A helical minibinder against transcription elongation factor GreA

The target was GreA from a bacterium of the Patescibacteria group, a factor that helps stalled RNA polymerase resume transcription. The binder was a helical protein of 90 residues.

Target sequence: MTDDVQYMTQQKLDNLKAELDELENEKTPAIAKRIDEAKQMGDLSENAEYHAARDEMSWAKSRVIELKNLLDNAEIISEGKSSFVQIGSTVTVKINGKEKDYTIVGAQEADPVSGKISNESPLGSAFLGREKNEEIQVTLPSGVQVYKIVDIK

Starting binder: GVEELVEALLESDDKVEVIWLVIRKLERLAERESREVVEAAAREFLEQVKRRSPEVFEYVEPSVDFLRRFLPGSEEVYELFKRVLEEVAQ

Co-folded model of the target and the binder:
């Protein structure tokens, strides 16, 4: 039960619901129509549009299943300030003389490019439970990096 | 999708975080799909990374070795991913 829990903000939950609705009510019907239209054009084995639409349908159906499981296991985390890093926190760290922000999220909200890292990832797990002004040594493939927590929002 | 993960790896300053995410997604896929499907997904990801940036591709193996040692998960997925990585690298 708790091992399958997907922590997320209310905003993320709403976004996932909207994605599921779009997939079920807009995208998969449109893809099905594309498949039917491609079938009318002749030899299906040589029809690139038919194969592309079939591939898109497969991915869409897989995503629907994933979204339903995420929503069934979702647990909302509160947005609040804390004296220590927790899921939902935005942490400002200093690394190599530069400041960088990370937001600790559940795995399904993870987007490392925007600084959203999972509580279970290498960096996210290293930051959890830490306090402002802590220096944290994190072992990474590139070597040991030292992060100093400057602020927790 | 696969393209989103490839873009994330190319753009991210924290590449090990992206690779961690890829492994976790493959583990979830393995819970519902055959080994062949999981292998195909891994192959598509790795081939796209190598095609888009051979330099970034070279970072993948050290990151996977690190994750396997320090943040273990499904050994079957790690073994599968490493095998595909070796095949794509050739």
């Amino acid at each position: 039960m708790t091992d399958d829990v997907q922590y997320m903000t209310q905003q993320k939950l709403d976004n996932l619901k909207a994605e599921l609705d779009e997939l079920e009510n807009e995208k998969t019907p449109a893809i099905a129509k594309r498949i039917d239209e491609a079938k009318q054009m002749g030899d299906l084995s040589e029809n690139a549009e038919y194969h592309a639409a079939r591939d898109e349908m497969s991915w869409a159906k897989s995503r629907v299943i994933e979204l339903k499981n995420l929503l069934d296991n979702a647990e909302i985390i509160s947005e609040g300030k804390s004296s220590f890093v927790q899921i939902g926190s935005t942490v400002t760290v200093k690394i190599n003389g530069k400041e960088k922000d990370y937001t600790i999220v559940g795995a399904q909200e993870a987007d490392p490019v925007s600084g959203k890292i999972s509580n279970e990832s290498p960096l996210g797990s290293a930051f959890l439970g830490r306090e402002k002004n802590e220096e944290i040594q994190v072992t990474l493939p590139s070597g040991v990096q030292v992060y100093k927590i400057v602020d927790i929002k | 999708g696969v393209e989103e993960l490839v873009e994330a790896l190319l753009e991210s300053d924290d590449k090990v975080e992206v690779i961690w995410l890829v492994i976790r997604k493959l583990e979830r896929l393995a819970e519902r799909e055959s080994r062949e499907v999981v292998e195909a997904a891994a192959r598509e990801f790795l081939e796209q990374v190598k095609r888009r940036s051979p330099e970034v591709f070279e970072y993948v193996e050290p990151s996977v070795d690190f994750l396997r040692r320090f943040l273990p998960g499904s050994e079957e997925v790690y073994e599968l991913f490493k095998r595909v990585l070796e095949e794509v690298a050739q």

The site was a patch of loops, short helices and strands in the target's C-terminal half. It combined a nonpolar surface, including P112, I117, P122, L123, L140 and P141, with the polar groups of K100, Y102 and S121. The binder approached it mainly with its second and fourth helices and the loop preceding the second.

All structures and outcomes were computed rather than measured, with each effect obtained by comparing predicted interfaces. Every round made one change to the reference, the best design up to that point, which at first was the starting binder.

The first round made the change D14W. In the loop before the second helix, binder D14 formed a salt bridge with target K100, hydrogen-bonded to Y102 and lay against Y102 and L123. For the D14W variant, the predicted strength of binding shrank sharply. No reliable placement emerged, so new contacts could not be assigned. A small carboxylate suits a lysine and a tyrosine hydroxyl, and the bulky, neutral indole probably could not take its place.

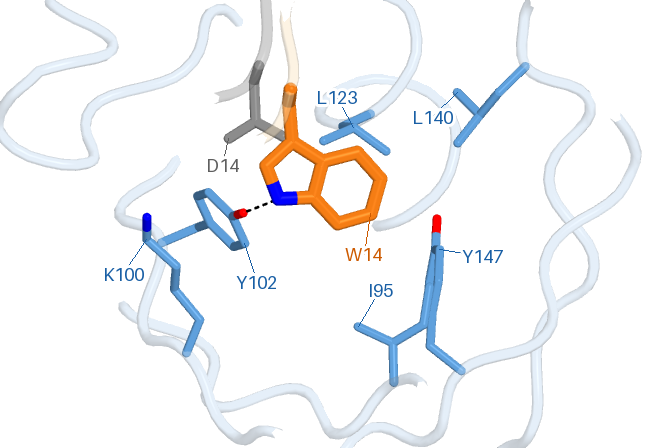
D14W near target K100, Y102 and L123, with the old side chain gray, the new one orange and target residues blue. Only one of the repeated predictions is pictured each time, with dashes for its possible hydrogen bonds; the discussion ignores those that don't recur across predictions.

Round two tested L21K in the second helix, where the leucine rested on target A110. The modeled complex suggested that L21K, versus the reference, greatly loosened binding. The variant had no dependable pose. Lysine may have been costly because it brought a charge, which needs water or a partner, to a spot that had offered nonpolar contact.

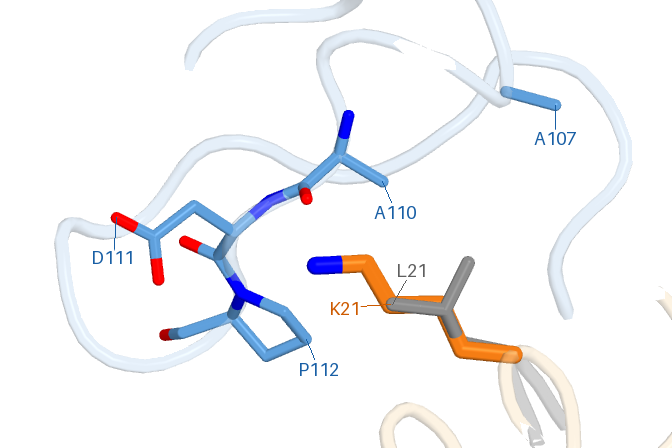
L21K laid onto the earlier design's pose, beside target A110, D111 and P112.

Round three introduced E17M, also in the second helix. Binder E17 lay among target P112, I117 and L123 and hydrogen-bonded to S121 and the backbone of L123. The complex bearing E17M was predicted to be far looser than with the reference, and its arrangement was uncertain. Methionine resembles glutamate in length and might seem suited to such nonpolar neighbors, but it cannot reproduce the carboxylate's hydrogen bonds, which were probably essential.

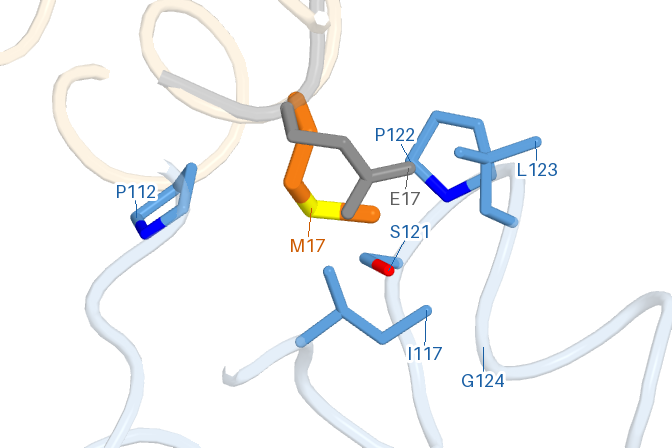
E17M laid onto the earlier design's pose, among target P112, I117, S121 and L123.

In round four the change was L71A, in the loop after the fourth helix, where the leucine touched target P122. For the L71A variant, the computed strength of binding grew. Alanine made no lasting contact, but neighboring binder F70 now lay against target S121 and P122. Trimming the leucine may have let the aromatic ring settle there, a benefit delivered through a neighbor. L71A was carried forward in the new reference.

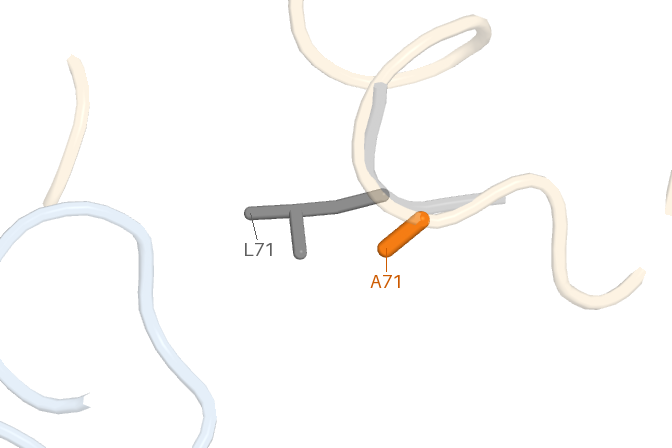
L71A with the old binder laid onto the new pose, and no target residue close enough to be drawn.

Round five examined W20H. From the second helix, binder W20 spread across target A107, S118, E120, S121 and P122. The modeled complex suggested that W20H weakened binding relative to the reference. Histidine retained only E120 and S121. Its smaller ring apparently could not span the surface covered by the indole, including P122, whose ring is a natural partner for an aromatic face.

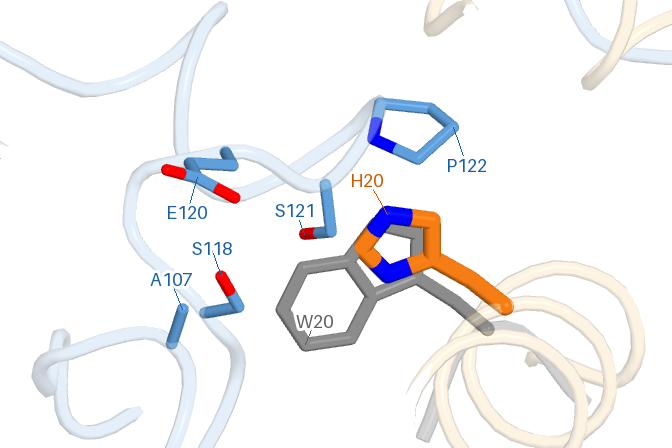
W20H beside target A107, S118, E120, S121 and P122.

Round six made R32Y, further along the second helix, where the arginine touched target I65, outside the main patch. The predicted complex bearing R32Y was about as tight as with the reference. Tyrosine found no stable partner, which suggested that the I65 contact had contributed little. The change was not kept.

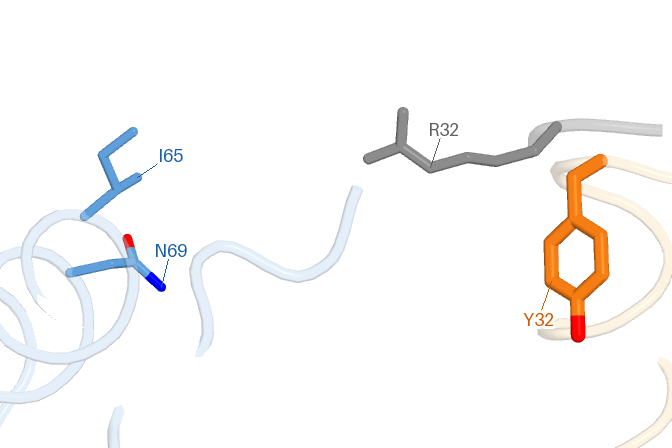
R32Y near target I65 and N69.

Round seven reversed a charge in the third helix with E44R. The binder's glutamate had sat close to the similarly charged target D55. For the E44R variant, the predicted strength of binding stayed about the same. The arginine lay against target A52, and binder R28 gained a salt bridge with target E66. These contacts did not explain the lack of benefit, although charges at an exposed edge are often screened by water. The reference stood.

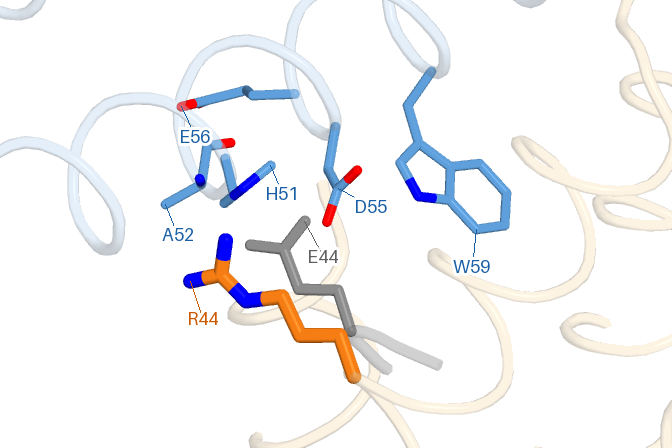
E44R near target A52, D55 and E56.

Round eight tried L5F in the first helix, where the leucine leaned on target W59. The modeled complex suggested that L5F left binding essentially unchanged. Phenylalanine formed no persistent contact with the tryptophan or anything else, so this outlying interaction seemed dispensable, and the change was set aside.

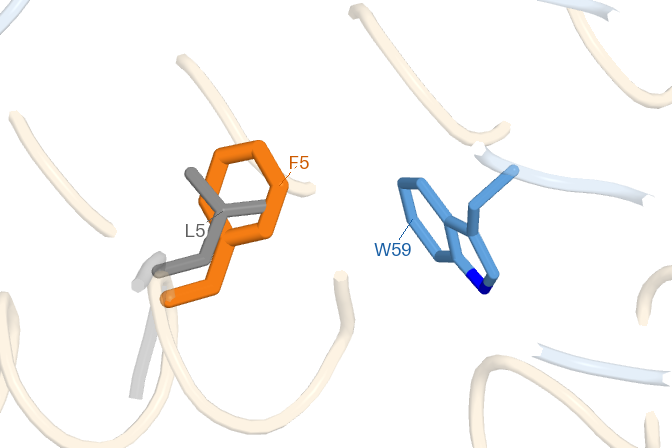
L5F near target W59.

Round nine brought E11Q, also in the first helix, at a residue that only grazed target V113. The complex bearing E11Q was likely no different in predicted tightness from the reference. Glutamine brushed V113 just as lightly. With no charged partner involved, exchanging an acid for its amide presumably mattered little, and E11 remained.

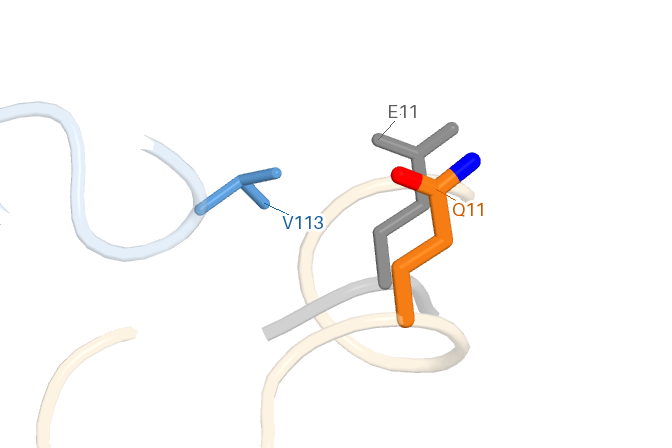
E11Q beside target V113.

Round ten made V2I near the binder's N-terminus, where the valine touched target W59. For the V2I variant, the computed strength of binding persisted at about the same level. The slightly larger isoleucine held no regular contact, again implying that W59 offered little. It was not retained.

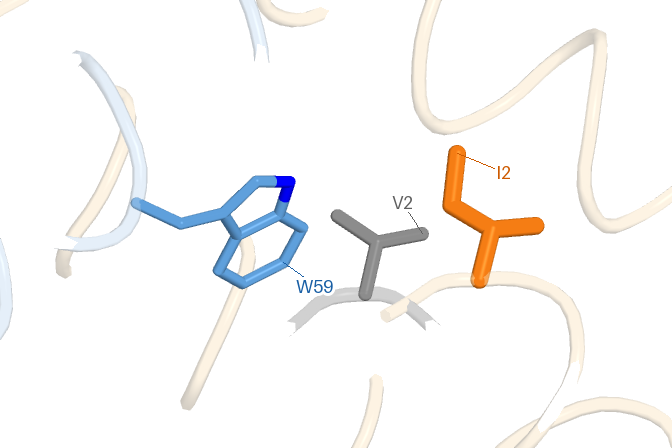
V2I near target W59.

Round eleven tested R28H in the second helix. In this reference the arginine had only glancing contact with target I65, E66 and N69. The modeled complex suggested that R28H made no real difference to binding. Histidine rested against E66, apparently trading one marginal interaction for another, and the arginine stayed.

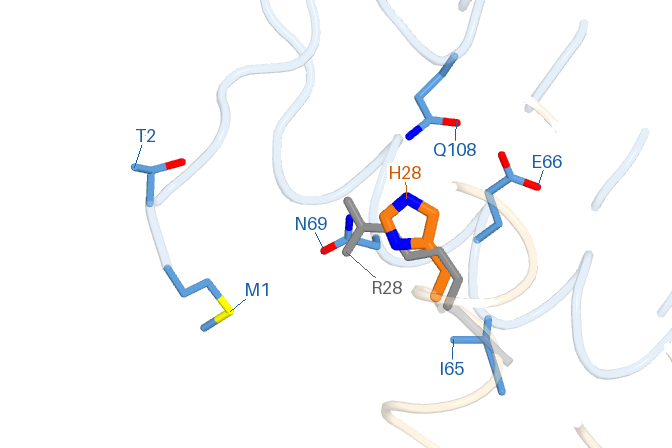
R28H near target I65, E66, N69 and Q108.

Round twelve introduced A41W in the third helix, where the alanine lay against target W59. The complex bearing A41W was expected to be about as tight as with the reference. Despite its size, the new tryptophan established no consistent contact. Added bulk seemed of little use without a surface to hold it, and the change was dropped.

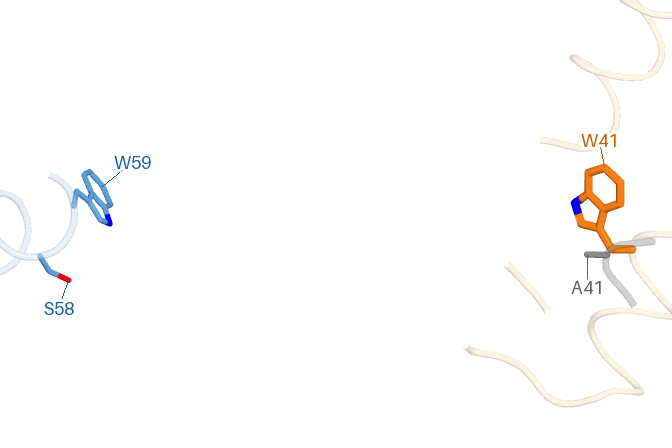
A41W near target S58 and W59.

Round thirteen returned to binder position 21 with L21W. The leucine at this stage just skimmed target A110 and P112. For the L21W variant, the predicted strength of binding increased. Tryptophan covered A110, D111, P112 and V113 and hydrogen-bonded to the backbone of A110. Elsewhere, binder D13 lost its salt bridge with target K100, and binder D14 its contact with L123. The indole probably outweighed these losses by supplying a broad face and a neutral hydrogen-bond donor, neither of which lysine had offered. L21W joined L71A in the reference.

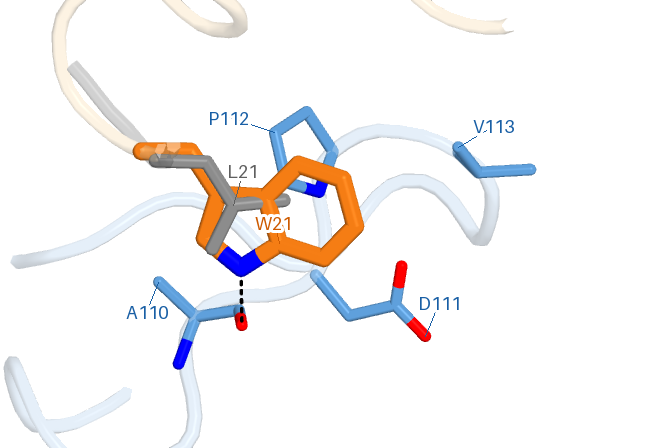
L21W beside target A110, D111, P112 and V113, with the old binder laid onto the new pose.

Round fourteen added a hydroxyl with F70Y, in the fourth helix, where the phenylalanine lay on target S121 and P122. The modeled complex suggested that F70Y, versus the reference, loosened binding. Tyrosine did not stay in contact with the target, and binder Y59 lost touch with P141, although the bridge from binder D13 to K100 returned. The hydroxyl may have lacked room or a partner, disturbing this side of the interface. F70 was retained.

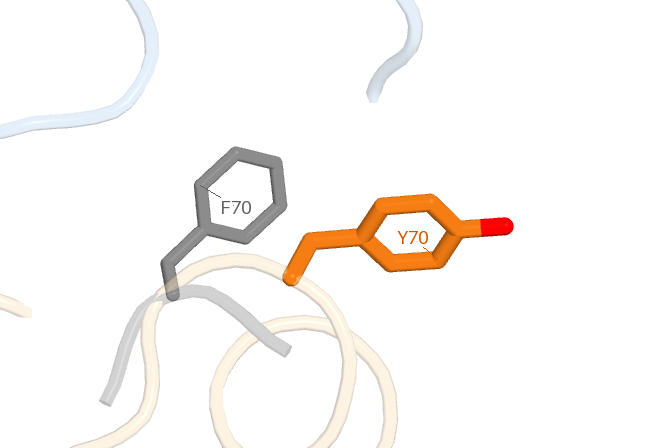
F70Y with the old binder laid onto the new pose, and no target residue close enough to be drawn.

Round fifteen made R28F. In the reference containing W21, binder R28 hydrogen-bonded to target Q108. The complex bearing R28F was predicted to be looser than with the reference. Phenylalanine touched E66 and Q108 but could not supply the hydrogen bond, a likely reason for the decline. Histidine had been tolerated here when that bond was absent, so either its polarity or the different context could account for the contrast. The arginine was kept.

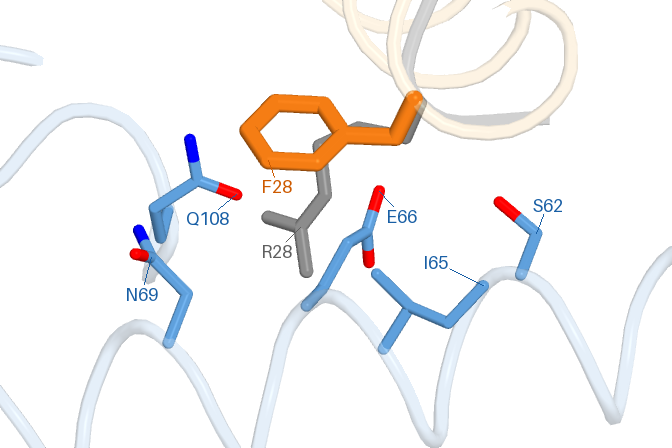
R28F near target E66 and Q108, with the old binder laid onto the new pose.

Round sixteen examined W20T, at the tryptophan that still covered target A107, S118, E120, S121 and P122. For the W20T variant, the computed strength of binding fell. Threonine reached only S121. As with histidine, the smaller side chain left much of the surface uncovered, which probably explained the loss, and W20 remained.

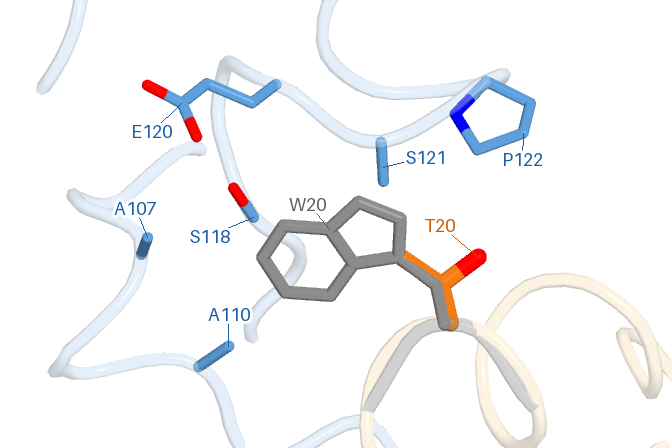
W20T beside target A107, S118, E120, S121 and P122.

Round seventeen tried E17W. The glutamate still sat against target P112, I117 and L123, hydrogen-bonded to S121 and the L123 backbone. The modeled complex suggested that E17W weakened binding severely, and no trustworthy pose was found. Crowding may have contributed, but the similar result with the slimmer methionine pointed to loss of the carboxylate as the shared cause.

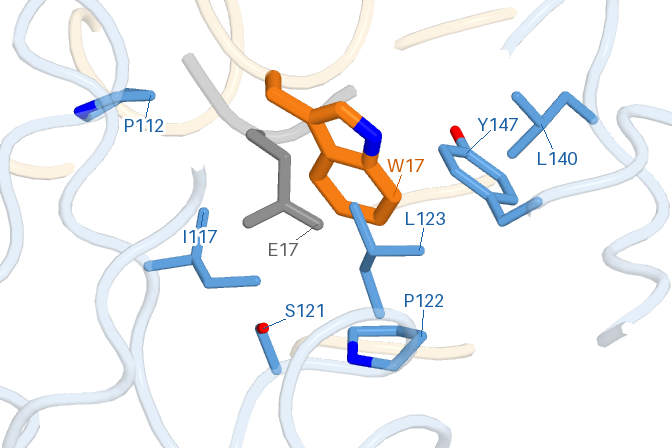
E17W among target P112, I117, S121, P122 and L123.

The best design overall carried L21W and L71A. It was predicted to bind more tightly than the starting binder, and its interface was modeled with confidence.

Final binder: GVEELVEALLESDDKVEVIWWVIRKLERLAERESREVVEAAAREFLEQVKRRSPEVFEYVEPSVDFLRRFAPGSEEVYELFKRVLEEVAQ

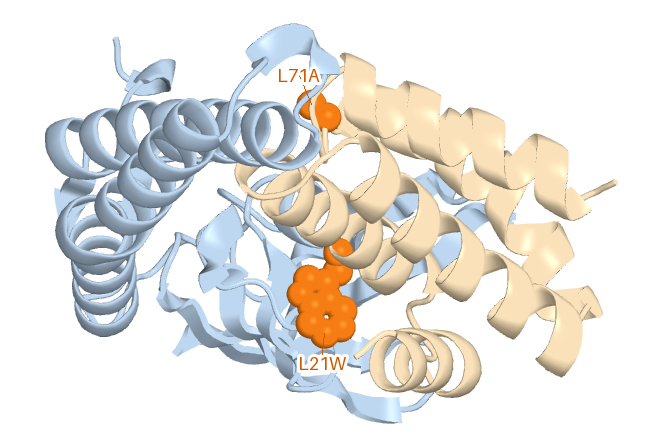
The whole final complex, with the target pale blue, the binder pale orange and the side chains that differ from the start as orange spheres.

On this target, the predictions favored polar anchors surrounded by aromatic packing. The anchors were binder D14, paired with target K100 and Y102, and binder E17, bonded to S121 and the L123 backbone. Both appeared to need their carboxylates. Tryptophan was preferred at binder position 20, over target A107 and the stretch from S118 to P122, and at position 21, along A110 to V113. Phenylalanine suited position 70, against S121 and P122, with a small residue beside it at 71, and arginine at 28 offered a hydrogen bond to Q108. Binder V16, V18, Y59, F66 and L67 completed the packing around target P112, P122 and P141, although they were never varied.

The predictions disfavored hydrophobic replacements for the anchors, smaller side chains at binder position 20, lysine at 21, phenylalanine at 28 and an added hydroxyl at 70. Changes at the periphery, facing target D55, W59 and I65, brought no clear gain in the models.